The target is a NUDIX family hydrolase from Lachnospiraceae.

Target sequence (residues cited without a prefix): MLIAERIRGRRKTMSEQIKRVNRELKFKGTIIDFYQDTMEINGDHTVVWDFIKHKGAAAVVPVTEDGKILMVRQYRNALERYTLEIPAGALDEEGEPGFKCAARELEEETGYKSEELEWLITLRTTVAFCNEKIEVYVAKNLIPSNSI

Starting antibody Fv (heavy chain H: and light chain L:, each numbered sequentially): VH: EVQLQESGPSLVKPSQTLSLTCSVTGDSVSNLSWSWIRKFPGNKLEYMGYIRDSGSIYYHPSLKSRISITRDTSKNQHYLQLSSVTTEDTATYYCANLLRGYWGEGTLVTVSA VL: DIVLTQSPATLSVTPGDSVSLSCRASQSILVILHWYQQKSHESPRLLIKYAKELVSGIPSRFSGSGSGTDFTLSINSVETEDFGMYFCQQDYTDPTTFGGGTKLEIK

Co-folded model of the target and the binder:
């Protein structure tokens, strides 16, 4: 296994001290907020880093009795096309538990609910500049919801 | 530390509009979701509705024709309006963020001729 | 709407007793059930979230259990400060609903 340390024209230090001294909101979007962070490096200079704040999301893998997965077809404007995806959606509020969001999105997007939601994995999708976290669950024993 | 405080008139006449303000300190009103809950004589709690950080609104179906929840980011406040009140609307009114367990002190509103 | 039914309506105990309060939902709400305490002239105080998660700052004599439709709040060795109203609340589906409450009072 090869381990490489990051190089961006900076001296490499074991004691590098990075401190955020300011976070300024530049634009409040519908689902994201854009900030610029002023970072102090080793007490001797500052840099500006872009930051996108996202409240998080949950996704669910709904498994049918015959071992298939329910998926949704969704237009993704960022890709300018339709995708096939597992059900997912943003948290209603930062701090909402992922299993609650997953249960809600499963019912809303597929018309099914489940009493067997198990955590599968947590994803950090865009760590270079966004704090998005997606908790992924598996849903078994799908039951049709009463309301469509 | 987030703190909530309800304010408004304690006495409202039937058929008028009840108007309450929730003042928020310790965070921006646009960063969290805010709910209104009322407690009737006899200790019955009733959920009234919410406004999300995005501005999206939910109203309890039984109140939908009479309720309005809004916010003002510049004053860091959110508001409840309940129109066409009757004596059955007499209650202690709370603003809250239910996810985090933040509640205001509550304000008693009496509807009486 | 999901109906939460609390029992008993009133529970009279002596300090030092251990008690259990029941909340039953009209349909499964998974573990999305919360418990509140409300003393006279105070705002509701969140004790337990998601059936069993003790809120920071709440004494460990409080505990919660249950899932689906049947939930229990337990108080091990009731103290004089614990008397008051207790409510359960669900937010599994809109609208959020509360139980009718259990009054815990001194015998």
């Amino acid at each position: 296994m090869l381990i490489a340390e990051r190089i961006r024209g900076r001296r490499k230090t074991m004691s590098e001290q990075i401190k955020r001294v300011n976070r300024e909101l530049k634009f409040k979007g519908t689902i994201i907020d854009f900030y610029q962070d002023t970072m102090e490096i080793n007490g001797d200079h500052t840099v500006v880093w872009d930051f996108i704040k996202h409240k998080g999301a949950a996704a669910v893998v709904p498994v049918t009795e015959d071992g298939k997965i329910l998926m949704v077809r969704q237009y993704r404007n960022a890709l300018e096309r339709y995708t096939l995806e597992i059900p997912a959606g943003a948290l209603d509020e930062e701090g909402e538990p992922g299993f609650k969001c997953a249960a809600r999105e499963l019912e809303e997007e597929t018309g099914y609910k489940s009493e067997e939601l198990e955590w599968l994995i947590t994803l950090r999708t865009t760590v270079a500049f966004c704090n998005e976290k997606i908790e992924v669950y598996v849903a078994k024993n799908l039951i049709p919801s009463n309301s469509i | 530390e987030v703190q909530l405080q309800e304010s408004g008139p304690s006495l409202v006449k039937p058929s008028q509009t009840l108007s309450l303000t929730c003042s928020v300190t310790g965070d921006s009103v646009s960063n969290l979701s805010w709910s209104w809950i009322r407690k009737f004589p006899g200790n019955k709690l009733e959920y009234m509705g919410y406004i999300r950080d995005s501005g999206s609104i939910y109203y309890h179906p039984s109140l939908k024709s009479r309720i309005s929840i809004t916010r003002d980011t510049s004053k860091n406040q959110h508001y409840l309006q309940l129109s066409s009140v009757t004596t059955e609307d007499t209650a202690t009114y709370y603003c809250a963020n239910l996810l985090r367990g933040y509640w205001g002190e509550g304000t008693l509103v009496t509807v009486s001729a | 709407d999901i109906v939460l039914t609390q029992s008993p309506a009133t529970l009279s105990v002596t300090p030092g007793d251990s008690v259990s309060l029941s909340c039953r939902a009209s349909q499964s709400i998974l573990v999305i059930l919360h418990w509140y305490q409300q003393k006279s002239h105070e705002s509701p105080r969140l004790l337990i979230k998601y059936a069993k998660e003790l809120v920071s700052g709440i004494p460990s004599r409080f505990s919660g259990s249950g899932s689906g439709t049947d939930f229990t709040l337990s108080i091990n060795s009731v103290e004089t400060e614990d008397f008051g109203m207790y409510f359960c609340q669900q937010d599994y589906t809109d609208p959020t609903t509360f139980g009718g409450g259990t009054k815990l009072e001194i015998k």

Every structure and binding outcome here is a computed prediction, and nothing has been measured.

What does L:S28I + L:L30Y + L:V31I do to the starting design? In CDR-L1, L:S28 hydrogen-bonds to target E115, L:L30 rests against the same glutamate, and L:V31 meets F99. The variant underperforms in silico, so the starting design remains the parent, the design on which each new variant builds. No reliable pose emerges. Isoleucine cannot make serine's side-chain hydrogen bond, and the larger residues may crowd the loop.

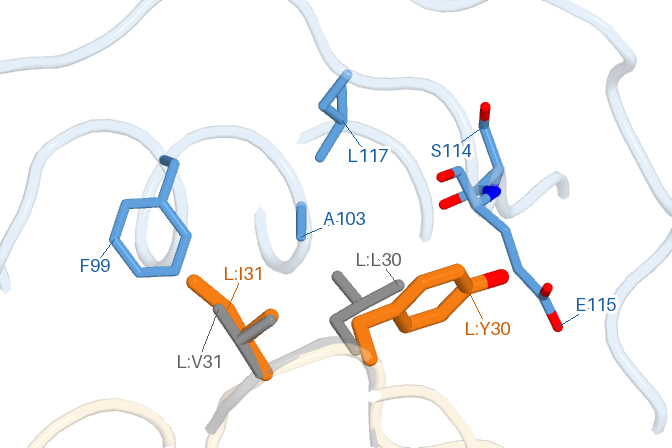
L:L30Y + L:V31I laid onto the parent's pose near target F99 and E115, with old side chains gray, new ones orange and target residues blue. Each close-up shows one of several predicted models, with close polar atoms joined by dashes; some don't hold up in repeat predictions, and the text doesn't count them.

How does H:R52S + H:L99R + L:D91M fare? H:R52 in CDR-H2 forms a salt bridge with target D92, and L:D91 in CDR-L3 forms one with K100. H:L99 in CDR-H3 lies against E93, G95 and E96. Predicted affinity is far lower, and the parent stays. The variant cannot be placed with confidence, but removing the charged partners of both bridges is a plausible cause.

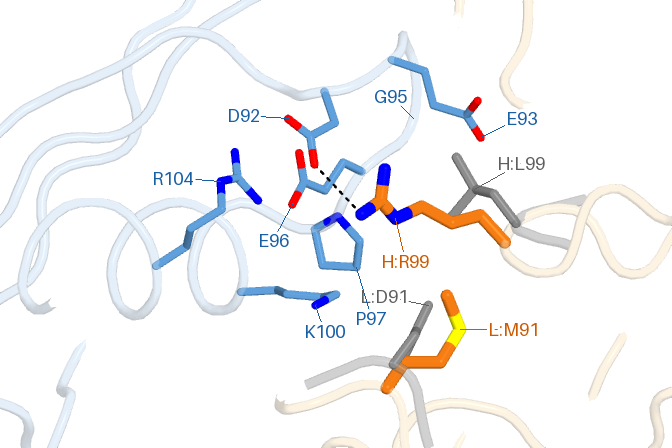
H:L99R + L:D91M with target E93, G95, E96 and K100.

What about H:R52K + H:L99N + L:I32V? The heavy-chain residues again touch target D92 and the E93 loop, while L:I32 in CDR-L1 sits against F99 and K100. The predicted loss is large, and the variant is dropped. With no dependable pose, one can only infer that keeping a positive charge at H:52 is insufficient when nearby hydrophobic side chains shrink or turn polar.

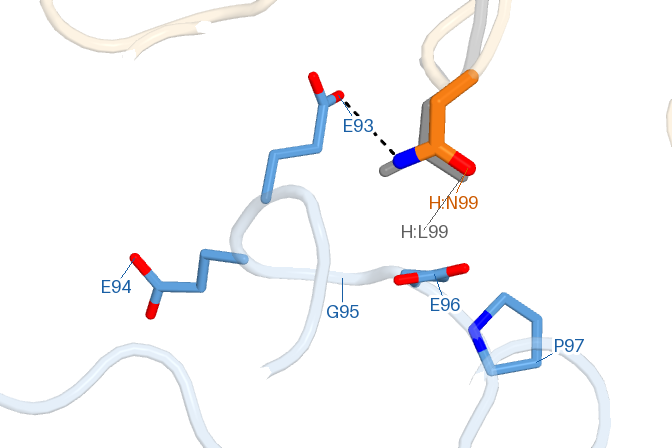
H:L99N beside the target loop from E93 to P97.

What follows from H:S33R + H:L99I + L:Y92W? H:S33 in CDR-H1 hydrogen-bonds to target E93, H:L99 lies along that loop, and L:Y92 in CDR-L3 grazes A103, E107 and K113. Predicted affinity is about unchanged, so the parent is kept. The pose differs: H:R33 has no lasting contact, H:I99 meets D92 and E93, and L:W92 lies against F99 and K100. The new packing may offset the lost hydrogen bond.

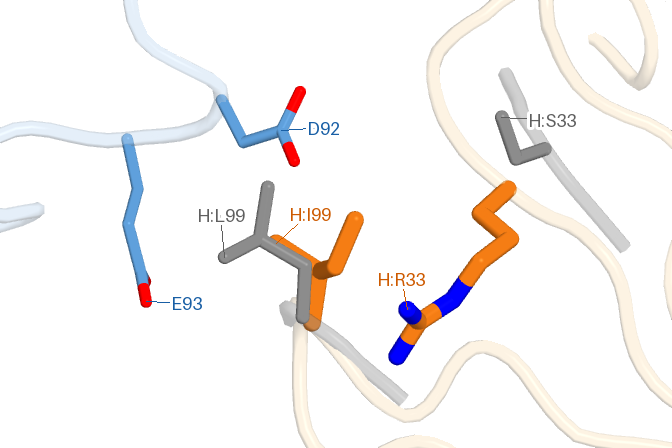
H:L99I + H:S33R near target D92 and E93, with the parent laid onto the new pose.

Does L:P95L make a difference? This CDR-L3 proline has no stable contact with the target. The variant outperforms in silico and becomes the parent. Leucine makes no stable contact either, and neighboring L:D94 now approaches target D92, a pairing of like charges that would normally be unfavorable. The contacts do not explain the gain, though removing proline may let the loop settle differently.

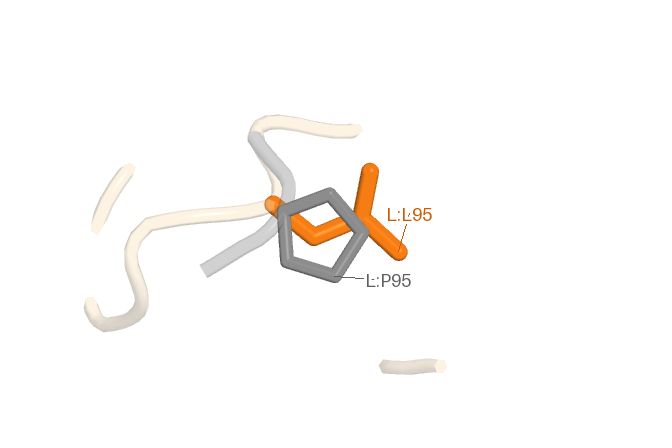
L:P95L, with no target residue close enough to draw.

What does L:I32V do alone? The isoleucine rests against F99 and K100 on a target helix. Predicted affinity is lower, so isoleucine stays. Valine touches the same residues but has one carbon fewer, and probably fills the space against them less snugly.

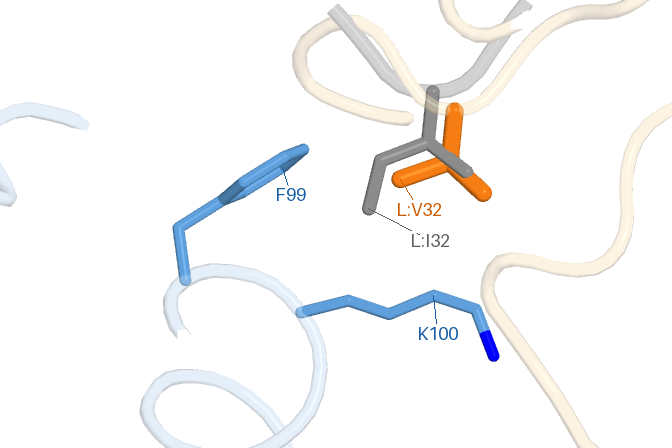
L:I32V beside target F99 and K100.

How does H:L32Y + H:R52H + L:L30H compare with the parent? H:L32 in CDR-H1 only brushes target E93, H:R52 bridges to D92, and L:L30 leans on E115. The result is a predicted loss, and none of the replacements is kept. The antibody sits differently, with H:Y32 grazing D44, H:H52 against H45, and L:H30 against N22 and hydrogen-bonded to E24. Histidine is mostly uncharged, so losing the D92 bridge may help release the original pose.

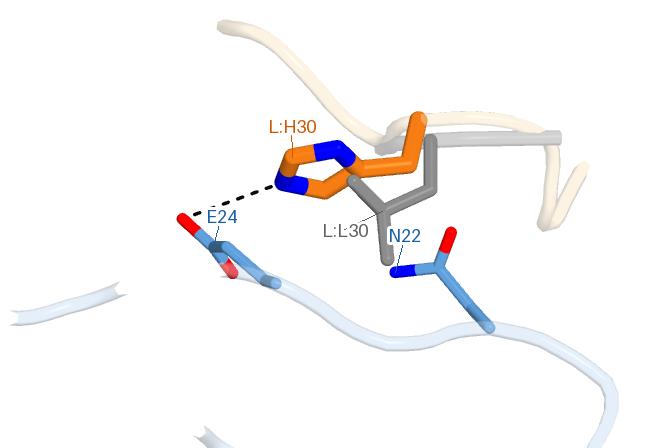
L:L30H near target N22 and E24, with the parent laid onto the new pose.

What happens with L:Y50R? This CDR-L2 tyrosine lies against target P97 and F99. The variant underperforms by a wide margin in silico and is set aside. In its altered pose, arginine touches V21 and forms a salt bridge with E40. An aromatic ring suits proline and phenylalanine surfaces, and this single replacement suggests that such packing helps hold the antibody at its site.

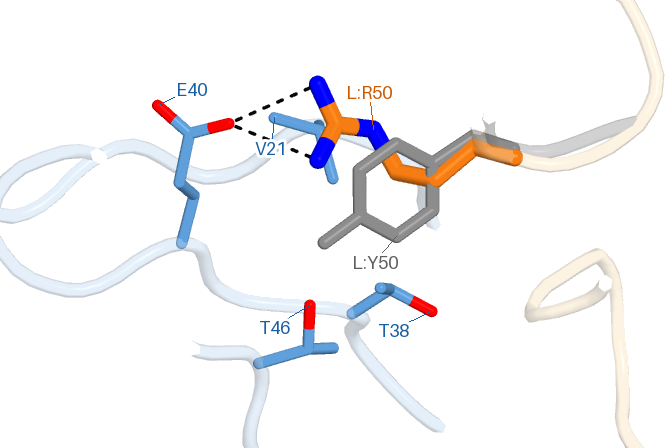
L:Y50R near target V21 and E40, with the parent laid onto the new pose.

Where does H:L32Y + L:S28I + L:D91E lead? H:L32 skims target E93, L:S28 touches and hydrogen-bonds to E115, and L:D91 holds K100 through a salt bridge and a backbone hydrogen bond. Predicted affinity is much lower, and the parent stands. H:Y32 still only skims E93, while L:I28 touches E115 without the hydrogen bond. L:E91 keeps the backbone bond and rests on K100, but the bridge is gone. Both lost polar contacts may contribute, with glutamate perhaps too long to position its charge well.

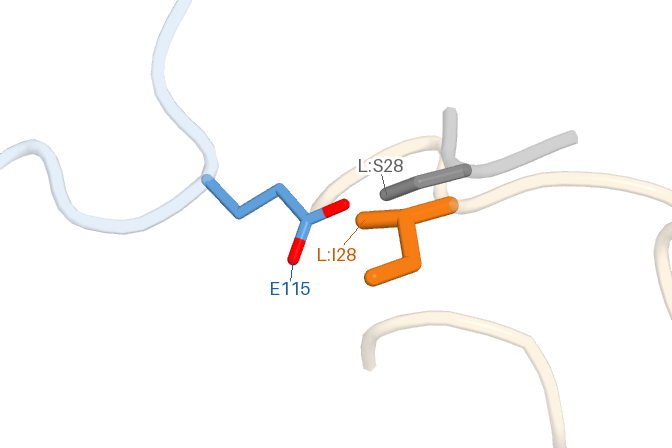
L:S28I beside target E115.

What is the effect of H:D53G? This CDR-H2 aspartate forms a salt bridge with target K55. A predicted loss follows, and aspartate is retained. Glycine makes no lasting target contact, which suggests that the bridge is useful, although added loop flexibility could also cost something.

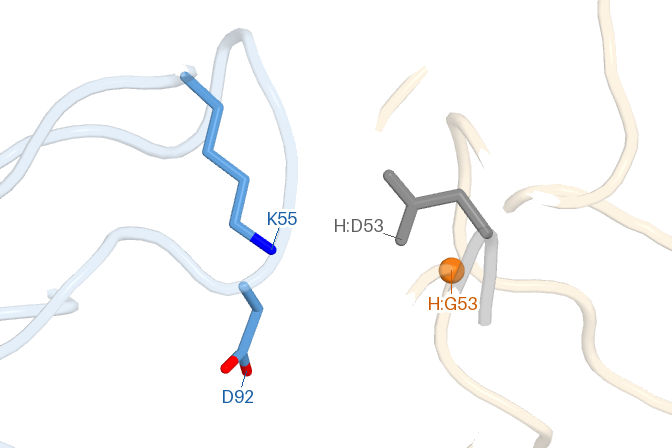
H:D53G with target K55 and D92.

How does the parent respond to H:Y58W + L:S28R + L:T96V? Neither H:Y58 in CDR-H2 nor L:T96 in CDR-L3 touches the target consistently, while L:S28 hydrogen-bonds to E115. A predicted gain follows, and all three replacements enter the new parent. L:R28 lies against E115 and forms a salt bridge with it, whereas H:W58 and L:V96 still lack stable contacts. The charge pair is the most visible explanation, but this variant cannot separate it from indirect effects of the others.

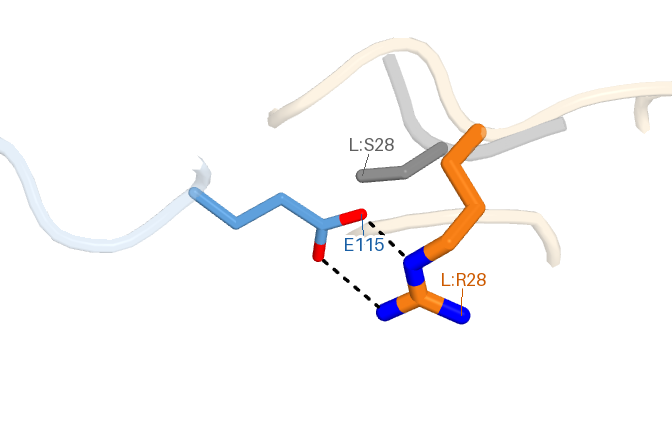
L:S28R beside target E115.

What comes of H:L32F + L:R28S + L:L95P? H:L32 brushes target E93, L:R28 bridges to E115, and L:L95 has no regular target partner. Predicted affinity is far lower, so the parent is unchanged. H:F32 remains marginal, L:P95 has no stable contact, and L:S28 merely touches E115. Elsewhere, H:R52 loses its packing against D92 and L:D91 its backbone bond to K100, while L:Q27 gains a hydrogen bond to K113 and L:Y50 reaches K100. Undoing two retained replacements probably contributes, though the phenylalanine may too.

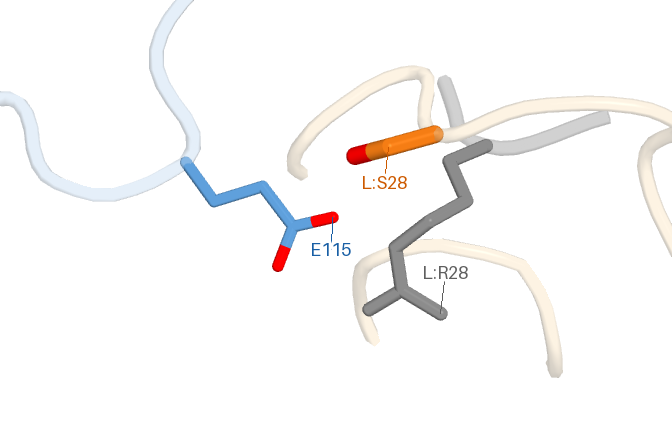
L:R28S beside target E115.

And H:R52D + H:L99S + L:Y50R? In the parent, these positions respectively bridge to target D92, cover the E93 loop, and rest on P97 and F99. The variant underperforms heavily in silico and is discarded. No trustworthy pose is found. Aspartate would be expected to repel D92, and the other replacements remove nonpolar surface from both chains.

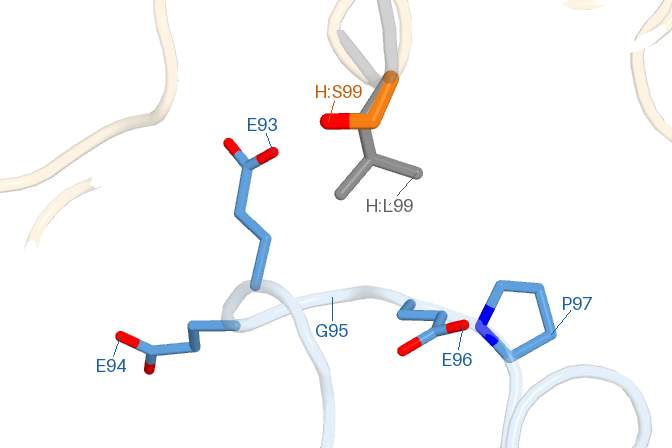
H:L99S laid onto the parent's pose, beside the target loop from E93 to P97.

Does H:S56T change anything? This CDR-H2 serine has no persistent target contact. Predicted affinity stays about level, and the parent keeps serine. Threonine has no such contact either, so its extra methyl group probably has little to act on.

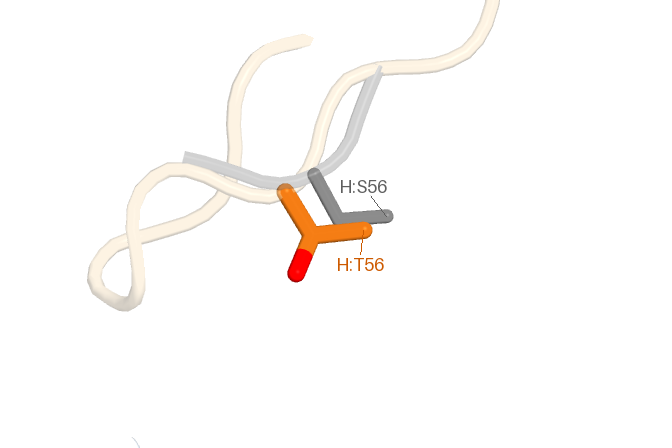
H:S56T, with no target residue close enough to draw.

How does H:R52K + H:W58D + L:R28S turn out? H:R52 and L:R28 lie against and bridge to target D92 and E115, respectively, while H:W58 has no stable contact. The predicted loss is large, and the parent stays. H:K52 keeps the bridge but loses the packing, L:S28 keeps the packing but loses the bridge, and H:D58 finds no partner. Arginine may suit both sites by supplying charge and a broad contact surface together, although an indirect cost of H:W58D cannot be excluded.

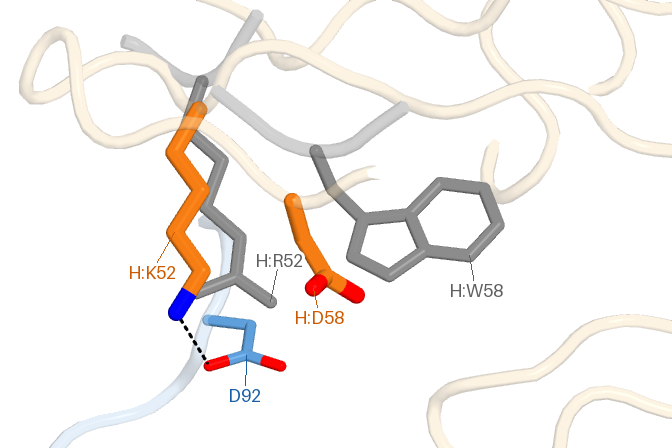
H:R52K + H:W58D with target D92.

The best design overall carries H:Y58W + L:S28R + L:P95L + L:T96V. It far outperforms the starting design in silico, and its interface is predicted with moderate confidence.

Final design: VH: EVQLQESGPSLVKPSQTLSLTCSVTGDSVSNLSWSWIRKFPGNKLEYMGYIRDSGSIWYHPSLKSRISITRDTSKNQHYLQLSSVTTEDTATYYCANLLRGYWGEGTLVTVSA VL: DIVLTQSPATLSVTPGDSVSLSCRASQRILVILHWYQQKSHESPRLLIKYAKELVSGIPSRFSGSGSGTDFTLSINSVETEDFGMYFCQQDYTDLVTFGGGTKLEIK

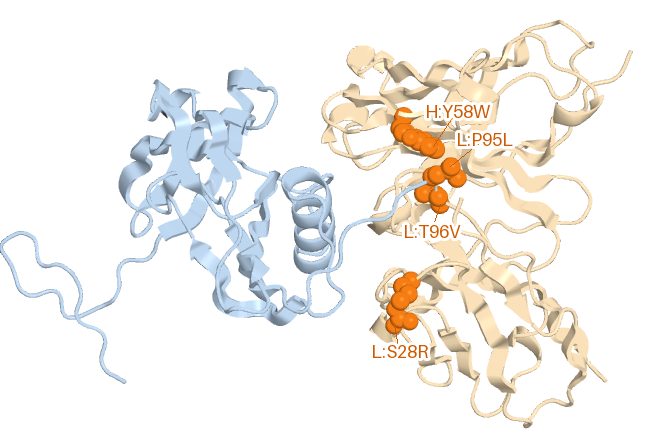
The whole final complex, with the target pale blue, the binder pale orange and side chains that differ from the start as orange spheres.

The predictions favor a binder that matches this target's charges around a small nonpolar patch. On the acidic loop, that means arginine at H:52 for D92 and at H:100 for E93 and the E94 backbone, hydrogen bonds from H:S33 and H:N97 to E93, and a hydrophobic side chain such as leucine at H:99. Aspartates at H:53 and L:91 suit target K55 and K100, while arginine at L:28, alongside L:L30, suits E115. The patch around P97 and F99 favors aromatic L:Y50 and aliphatic L:V31 and L:I32. Leucine is preferred to proline at L:95, for reasons the contacts do not reveal.

The predictions disfavor shrinking L:I32, replacing L:Y50 with arginine, and removing the H:D53 side chain. Combined variants also suggest caution with swaps that preserve charge but change shape, such as H:R52K and L:D91E.